Student: The target is a 4Fe-4S domain-containing protein from Candidatus Bathyarchaeota archaeon.

Target sequence: MSGSVEGFRVEISRGRCLKDPTKVMIEAFYPEGFGDSVEMLALILPPLKARYSRQNRCTTIINEGRLIGVYSDGRILFCAKDMDEIRSILKYVRNLLEEASRLVREKGPPRVEDVEAYGRISVFKLYDYLPKTNCGLCGYSTCIAFATKVLQGEAKLKDCSLLSIYEWKHLVIKLEKDFNTTILKSLGWFA

Starting antibody Fv: VH: EVQLVESGGGLVQPGGSLRLSCSASGFILYYNLIHWVRQVPGKGLVWISFTLAVPDKTAYADSVRGRFIISRDNAKNTLYLEMNNLRGEDTAVYYCARMEDGRSDWGQGTLVTVSS VL: DIQLTQSPDSLAVSLGERATINCKSSQSLALEEVGVNFLNWYQQRPGQPPRLLIHWASRRASGVPDRFSGSGFGTDFTLTITSLQAEDVAIYYCQQSKKPSKTFGQGTKLEIK

Computed backbone of the complex, before any changes:
């Protein structure tokens, strides 16, 4: 089956949906491709919810338990069971690609090494920028649990209110030195 | 150089009261979760309370709730444990501690003896 | 509340041999996303405050000799002391750090046989 949905040409792919056999693999296609917006997708999403592969030139997104492949050549691959799910996923991806494209125009294409470093950031790496007091001010009983939630996009880095206090200013200086503003925004530092 | 120093232990009669102090150097108590832990001589370690100033959260083990009260003097970087209606089973060495990931800081403890 | 039960209550081990101490938690201590378990081990020599040996089940604290190691996941944890030394005579406690109310096990007394 093929057709146009949310501005993409949609077909049933040859692939199989091993995790849910009631679904079929869908391939959506945009002929002009997505170019550098694919790398930018990985920077604007939480690191545990998106990963860029240089080899495949693809950002894989995890959204509501779904895996969605977004390729620089214009392909979008995912599993869906009906047209409502197809439309929902494609609207979500289109909105992200519009934001990513806007950022590429404003800031230029991202450096691939920065995209790869962000995608490989570990919970322990982020934890190193936290006070390690386990004070609970952020709503989590340990700093390592908070770091995990930030990387999952379930908490904002600024929720650690101790980081706004002079005693921990050195951690903030290191954080702002090691990460660019797009990454810091994605971690919830600014808003 | 992080240090915690407990003081104020001593002999007290059942039903009496005593105030322990926990003074810190090398860090600011106000921003840290601080615990009180006690140990009956010859027995194991028993957690009895923690306190956190921001947000203001203090919790007590059931065995001391309503009888023990934590207060603080931030200018002195000092916590207090006010122990009321003391019983024989409150006889113990009392420690204050900061327990961070991969590091803990304990004082030497102060002995409280509740005896007639 | 999270309760911790240690076994054995005491043991005697010859110098240079291996000692094994177990701790069981009433609740899972795992943060499964990263493989961290919120279980610590403390050593307490007579007349001294507790000393942190192992944090997050398996990580040695600074200055702790290699002969101390920890393992376990979820609810079951083990402290192992290899090549036992005379200075290892102490009481050993497991302690949960998942919640701010830091519960301890009842302790295990280690003696030289």
């Amino acid at each position: 089956m093929s057709g146009s949905v949310e501005g993409f040409r949609v077909e049933i792919s040859r692939g199989r949906c091993l995790k849910d056999p009631t679904k079929v693999m869908i391939e959506a296609f945009y002929p002009e491709g997505f170019g550098d917006s694919v790398e930018m997708l990985a920077l604007i999403l939480p690191p545990l919810k998106a990963r860029y592969s240089r080899q495949n030139r693809c950002t894989t997104i995890i959204n509501e338990g779904r895996l969605i492949g977004v390729y620089s050549d214009g392909r979008i691959l995912f599993c869906a069971k009906d047209m409502d799910e197809i439309r929902s996923i494609l609207k979500y991806v289109r909105n992200l690609l519009e934001e990513a494209s806007r950022l590429v125009r404003e800031k230029g294409p991202p450096r691939v090494e920065d995209v790869e470093a962000y995608g490989r950031i570990s919970v322990f790496k982020l934890y190193d920028y936290l006070p390690k007091t386990n004070c609970g001010l952020c709503g989590y009983s340990t700093c390592i649990a908070f770091a995990t939630k930030v990387l999952q996009g379930e908490a904002k880095l600024k929720d650690c209110s101790l980081l706004s206090i002079y005693e921990w200013k050195h951690l903030v200086i290191k954080l702002e030195k090691d990460f660019n503003t797009t990454i810091l925004k994605s971690l919830g530092w600014f808003a | 150089e992080v240090q915690l120093v407990e003081s104020g232990g001593g002999l007290v009669q059942p039903g009496g009261s005593l105030r322990l102090s926990c003074s810190a150097s090398g860090f600011i108590l106000y921003y840290n979760l601080i615990h009180w832990v006690r140990q009956v001589p010859g027995k194991g370690l028993v957690w009895i309370s923690f306190t956190l100033a921001v947000p203001d959260k203090t919790a007590y083990a059931d065995s001391v709730r309503g009888r023990f009260i934590i207060s603080r003097d931030n200018a002195k970087n000092t916590l207090y444990l006010e122990m009321n209606n003391l019983r024989g089973e409150d006889t113990a060495v009392y420690y204050c501690a900061r327990m961070e990931d991969g590091r803990s800081d304990w004082g030497q403890g102060t002995l409280v003896t509740v005896s007639s | 509340d999270i309760q911790l039960t240690q076994s054995p209550d005491s043991l005697a081990v010859s110098l240079g041999e291996r000692a094994t101490i177990n701790c069981k938690s009433s609740q899972s201590l795992a943060l499964e996303e990263v493989g961290v378990n919120f279980l610590n081990w403390y050593q307490q020599r007579p007349g001294q405050p507790p000393r942190l040996l192992i944090h997050w089940a398996s990580r040695r604290a600074s200055g702790v000799p290699d002969r101390f190691s920890g393992s376990g996941f979820g609810t079951d944890f083990t402290l192992t002391i290899t090549s036992l030394q005379a200075e290892d005579v102490a009481i050993y406690y497991c302690q949960q750090s998942k919640k701010p109310s830091k519960t301890f096990g009842q302790g295990t007394k280690l003696e030289i046989k």

Tutor: All structures and binding effects here are computational predictions rather than laboratory measurements.

Student: Numbering each chain sequentially, what's the predicted binding outcome of heavy N32→Y with heavy E100→M?

Tutor: An improvement, so this variant becomes the incumbent. In CDR-H1, N32 has no stable contact, whereas tyrosine reaches target T133 and W168 and hydrogen-bonds to E167. Position 100 in CDR-H3 only grazes the target either way. The ring and hydroxyl plausibly help, but the edits arrive together, so neither earns sole credit.

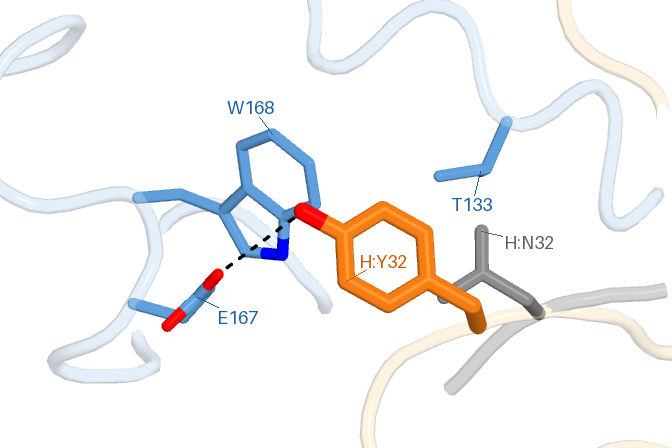
Heavy N32→Y beside target T133, E167 and W168, with the old side chain gray, the new one orange and target residues blue. Dashes in these pictures mark polar contacts in a single prediction; the text follows the consensus of the predictions, so the two can differ.

Student: Relative to the incumbent, would heavy Y32→I, heavy P55→L and light L31→I be expected to raise or lower binding?

Tutor: Lower it sharply, most likely. Heavy I32 keeps target T133 but loses W168 and the E167 hydrogen bond. Light I31 gives up leucine's packing against the target helix at I144 and A145, perhaps because it branches closer to the backbone. Heavy L55 adds target G136, apparently too little to compensate.

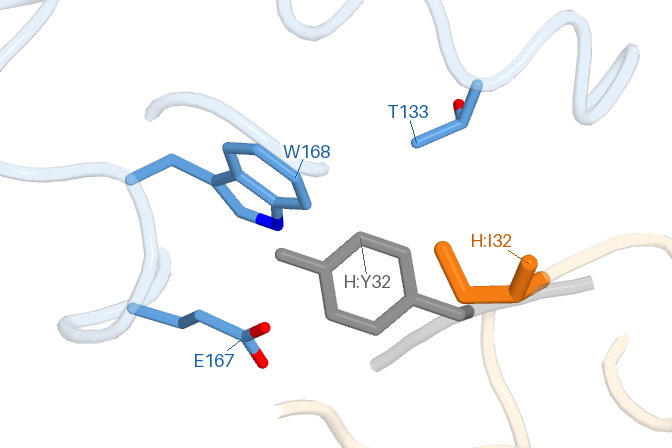
Heavy Y32→I with target T133, E167 and W168.

Student: Should light V34→S with light W56→L be considered a gain-of-binding variant?

Tutor: No, it is predicted to lose binding badly, and no reliable bound structure emerges. In the incumbent, V34 rests on target V123 and F124, while W56 covers F124, Y127 and I144. A polar serine and a smaller leucine probably cover this hydrophobic patch poorly.

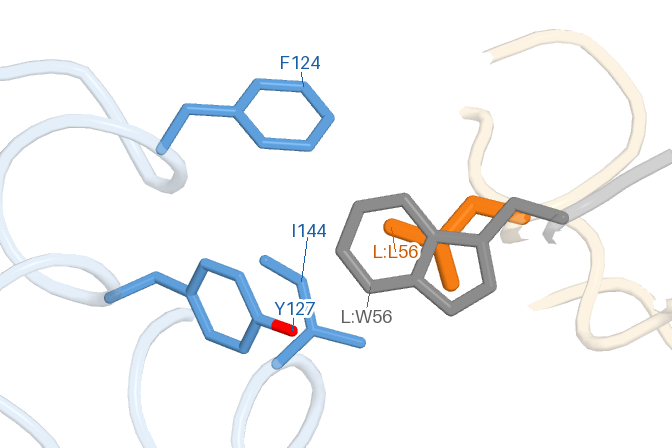
Light W56→L with target F124, Y127 and I144.

Student: Real talk, is light K99→S with light K102→N bad news for binding?

Tutor: No, the prediction is neutral, and the incumbent stays. Neither CDR-L3 position holds a contact before or after. Light K98 gains a backbone hydrogen bond to target S141, without evident benefit.

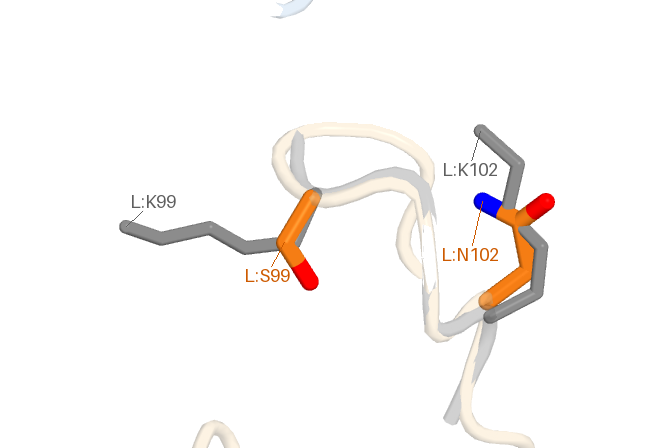
Light K99→S and K102→N, with no target residue near enough to draw.

Student: What's the computed binding outcome of heavy P55→F with light E33→L?

Tutor: An improvement, and both edits carry forward. In CDR-H2, proline meets only target L137, while phenylalanine also reaches S161, L162 and I165. In CDR-L1, position 33 trades target T148 for Q152 and sheds its charge. Broader hydrophobic burial by the ring is a reasonable explanation, though the light edit may contribute.

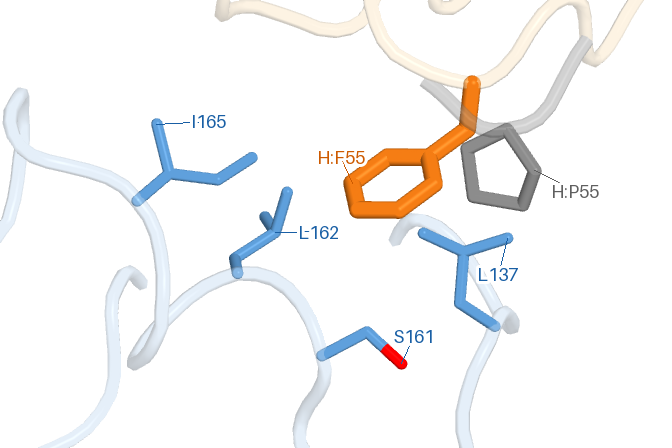
Heavy P55→F with target L137, S161, L162 and I165.

Student: Would heavy L33→R, heavy K57→N and light F38→L be expected to raise or lower binding?

Tutor: Lower it, most likely by a lot. Heavy R33 hydrogen-bonds to the target backbone at N134 and C135, which leucine only brushes. But heavy N57 loses lysine's hydrogen bond to the C135 backbone, touching L137 instead, and light L38 keeps target T142 while losing I144. Those losses may outweigh the new bonds, or arginine may be costly to bury.

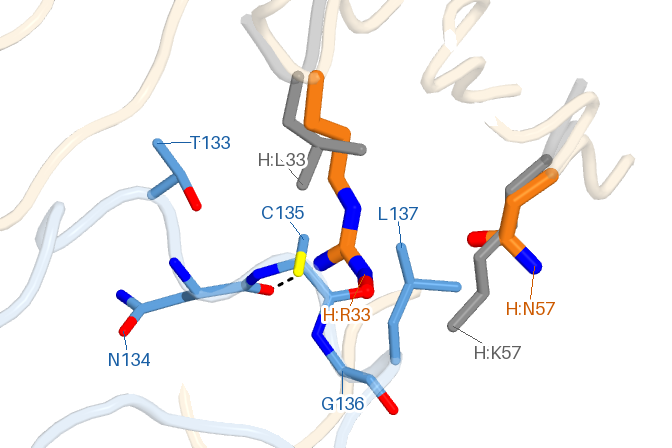
Heavy L33→R and K57→N beside the target loop from T133 to L137.

Student: Do heavy Y32→N, F55→Y and M100→E make a gain-of-binding variant?

Tutor: No, predicted binding is about level, so the incumbent stands. N32 loses the hydrogen bond to target E167, and E100 remains peripheral. Y55 keeps target L137, S161 and L162, loses I165, and hydrogen-bonds to the S161 backbone. Since this undoes both of the first variant's edits, either Y55 compensates or that pair matters less in this setting.

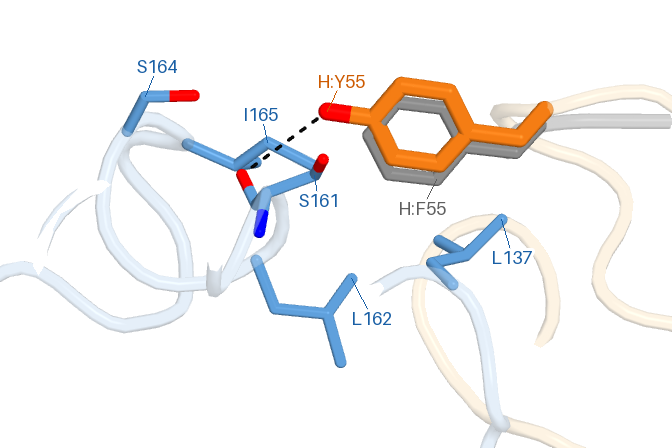
Heavy F55→Y with target L137, S161, L162, S164 and I165.

Student: Are heavy L33→F, heavy K57→Y and light F38→M bad news?

Tutor: Yes, modelled binding suffers greatly. Heavy F33 settles against target N134 and C135, but heavy Y57 loses the backbone hydrogen bond and finds no replacement. Light M38 loses target I144 and scarcely reaches T142. Light L31 and L33 also come away from the target, suggesting that CDR-L1 shifts.

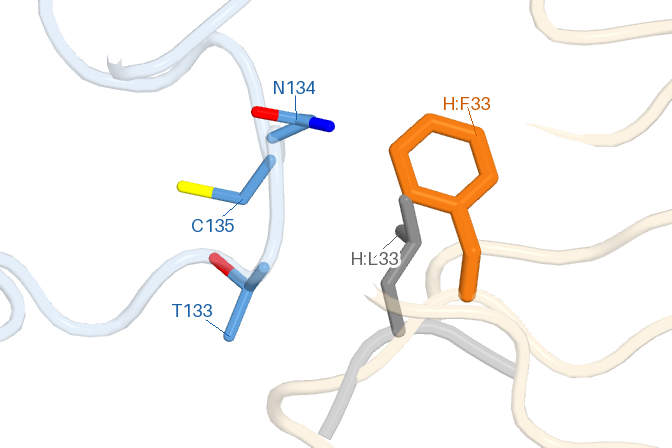
Heavy L33→F with target T133, N134 and C135.

Student: What's the predicted outcome of heavy Y31→E with light F38→Y?

Tutor: A reduction. Heavy Y31 lies against target I165, E167 and W168. Glutamate loses W168 and puts a negative charge near E167. Light Y38 retains target T142 and I144 and adds a hydrogen bond to T142, so repulsion and lost aromatic packing at heavy 31 seem the likelier causes.

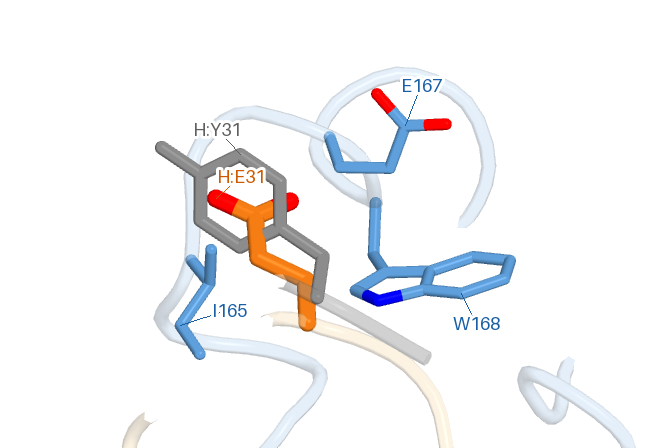
Heavy Y31→E with target I165, E167 and W168.

Student: Against the incumbent, should we expect heavy Y32→L with heavy D101→L to raise or lower binding?

Tutor: Lower it steeply, most likely, and the complex cannot be modelled with confidence. Leucine can replace neither Y32's hydrogen bond to target E167 nor D101's to Y127 and N134. An earlier variant tolerates losing Y32, which casts more suspicion on the D101 edit without isolating it.

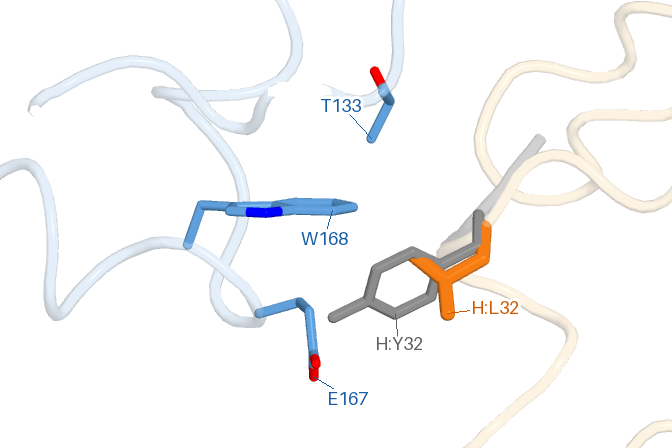
Heavy Y32→L with target T133, E167 and W168.

Student: Should heavy M100→W, light V34→L and light W56→F count as gaining binding?

Tutor: No, the predicted loss is large. Heavy W100 reaches target T133, but light L34 and F56 both lose target F124, and light L31 and L33 lose their contacts too. All these replacements are hydrophobic, so the patch around F124 seems to demand a particular shape as well.

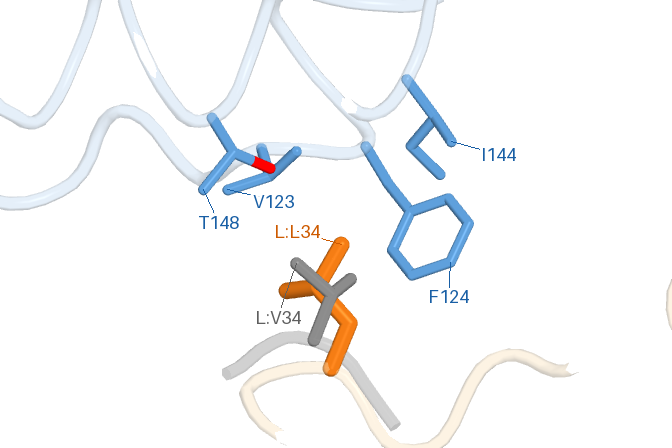
Light V34→L with target V123, F124, I144 and T148.

Student: Real talk, is heavy L52→S with light V36→F bad news?

Tutor: Yes, computed binding suffers severely, and the antibody's placement becomes uncertain. The incumbent's heavy L52 sits against target C135 and L137, and its light V36 against F124. Serine may leave a gap, or phenylalanine may crowd its site, but there is no dependable structure to decide.

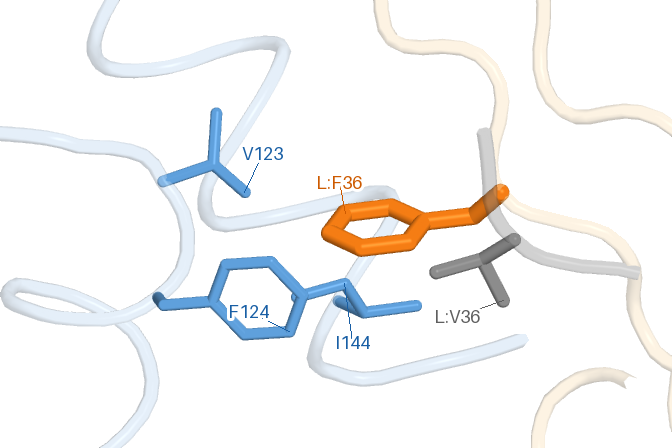
Light V36→F with target V123, F124 and I144.

Student: What's the modelled outcome of heavy L52→M with light S97→L?

Tutor: No meaningful shift, so neither is kept. Methionine holds target C135 and exchanges L137 for L162, suggesting that a similarly sized hydrophobic side chain can serve here. Light 97 only skims target T142 before and after.

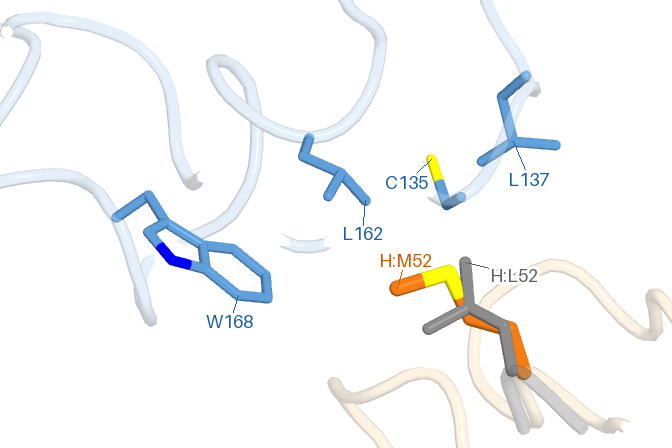
Heavy L52→M with target C135, L137, L162 and W168.

Student: Would light F38→R with light S97→R be expected to raise or lower binding?

Tutor: Lower it drastically, most likely, leaving no trustworthy binding arrangement. The incumbent's F38 lies on target T142 and I144, and S97 is also near T142. Neighboring arginines could repel each other, and burying their charges by I144 would probably be costly.

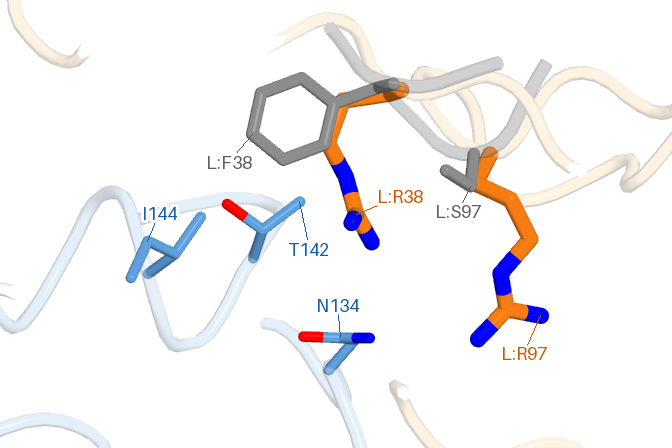
Light F38→R and S97→R with target N134, T142 and I144.

Student: Should heavy L33→M, heavy K57→R and light K98→A be considered a gain-of-binding variant?

Tutor: Yes, it gains predicted binding and becomes the incumbent. Heavy M33 nestles against target T133 and C135, where leucine makes only glancing contact. Heavy R57 preserves the hydrogen bond to the C135 backbone and adds packing on L137, which heavy L52 relinquishes. Light 98 stays marginal. Long, flexible side chains may suit this target loop, though individual contributions are unresolved.

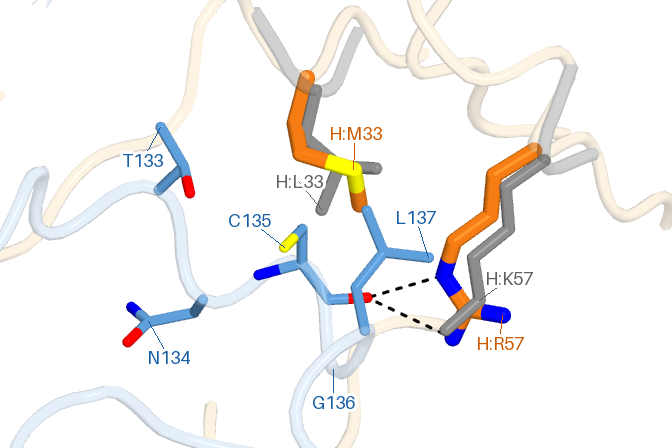
Heavy K57→R and L33→M beside the target loop from T133 to L137.

Student: Which design is best overall?

Tutor: That last one, predicted to bind far better than the start, with a confidently modelled interface. It carries heavy N32→Y, L33→M, P55→F, K57→R and E100→M, plus light E33→L and K98→A.

Final sequence: VH: EVQLVESGGGLVQPGGSLRLSCSASGFILYYYMIHWVRQVPGKGLVWISFTLAVFDRTAYADSVRGRFIISRDNAKNTLYLEMNNLRGEDTAVYYCARMMDGRSDWGQGTLVTVSS VL: DIQLTQSPDSLAVSLGERATINCKSSQSLALELVGVNFLNWYQQRPGQPPRLLIHWASRRASGVPDRFSGSGFGTDFTLTITSLQAEDVAIYYCQQSAKPSKTFGQGTKLEIK

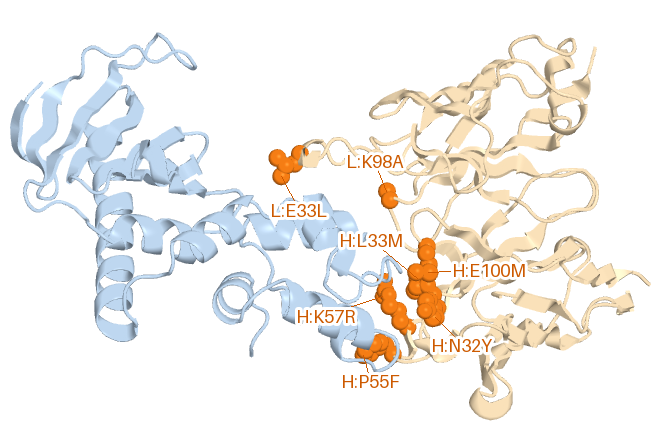
The final complex, with the target pale blue, the binder pale orange and side chains that differ from the start as orange spheres.

Student: So what does this target want from a binder?

Tutor: The predictions favor closely fitted hydrophobic light-chain residues on the target's helices: aromatic W56 and small V34 and V36 around F124, with F38 and L31 at I144, and L33 by T148 and Q152.

In the heavy chain, they favor aromatics at 31 and 55 near target I165, methionine at 33 and leucine or methionine at 52 against C135, and a long hydrogen-bond donor at 57 for the C135 backbone. D101 bonds to target Y127 and N134. Y32 suits target E167 and W168 but appears dispensable alongside Y55.

They argue against negative charge near target E167, arginines beside T142 and I144, resizing the side chains around F124, and removing the hydrogen bonds from heavy 57 and 101. Because every variant combines edits, these preferences remain inferences.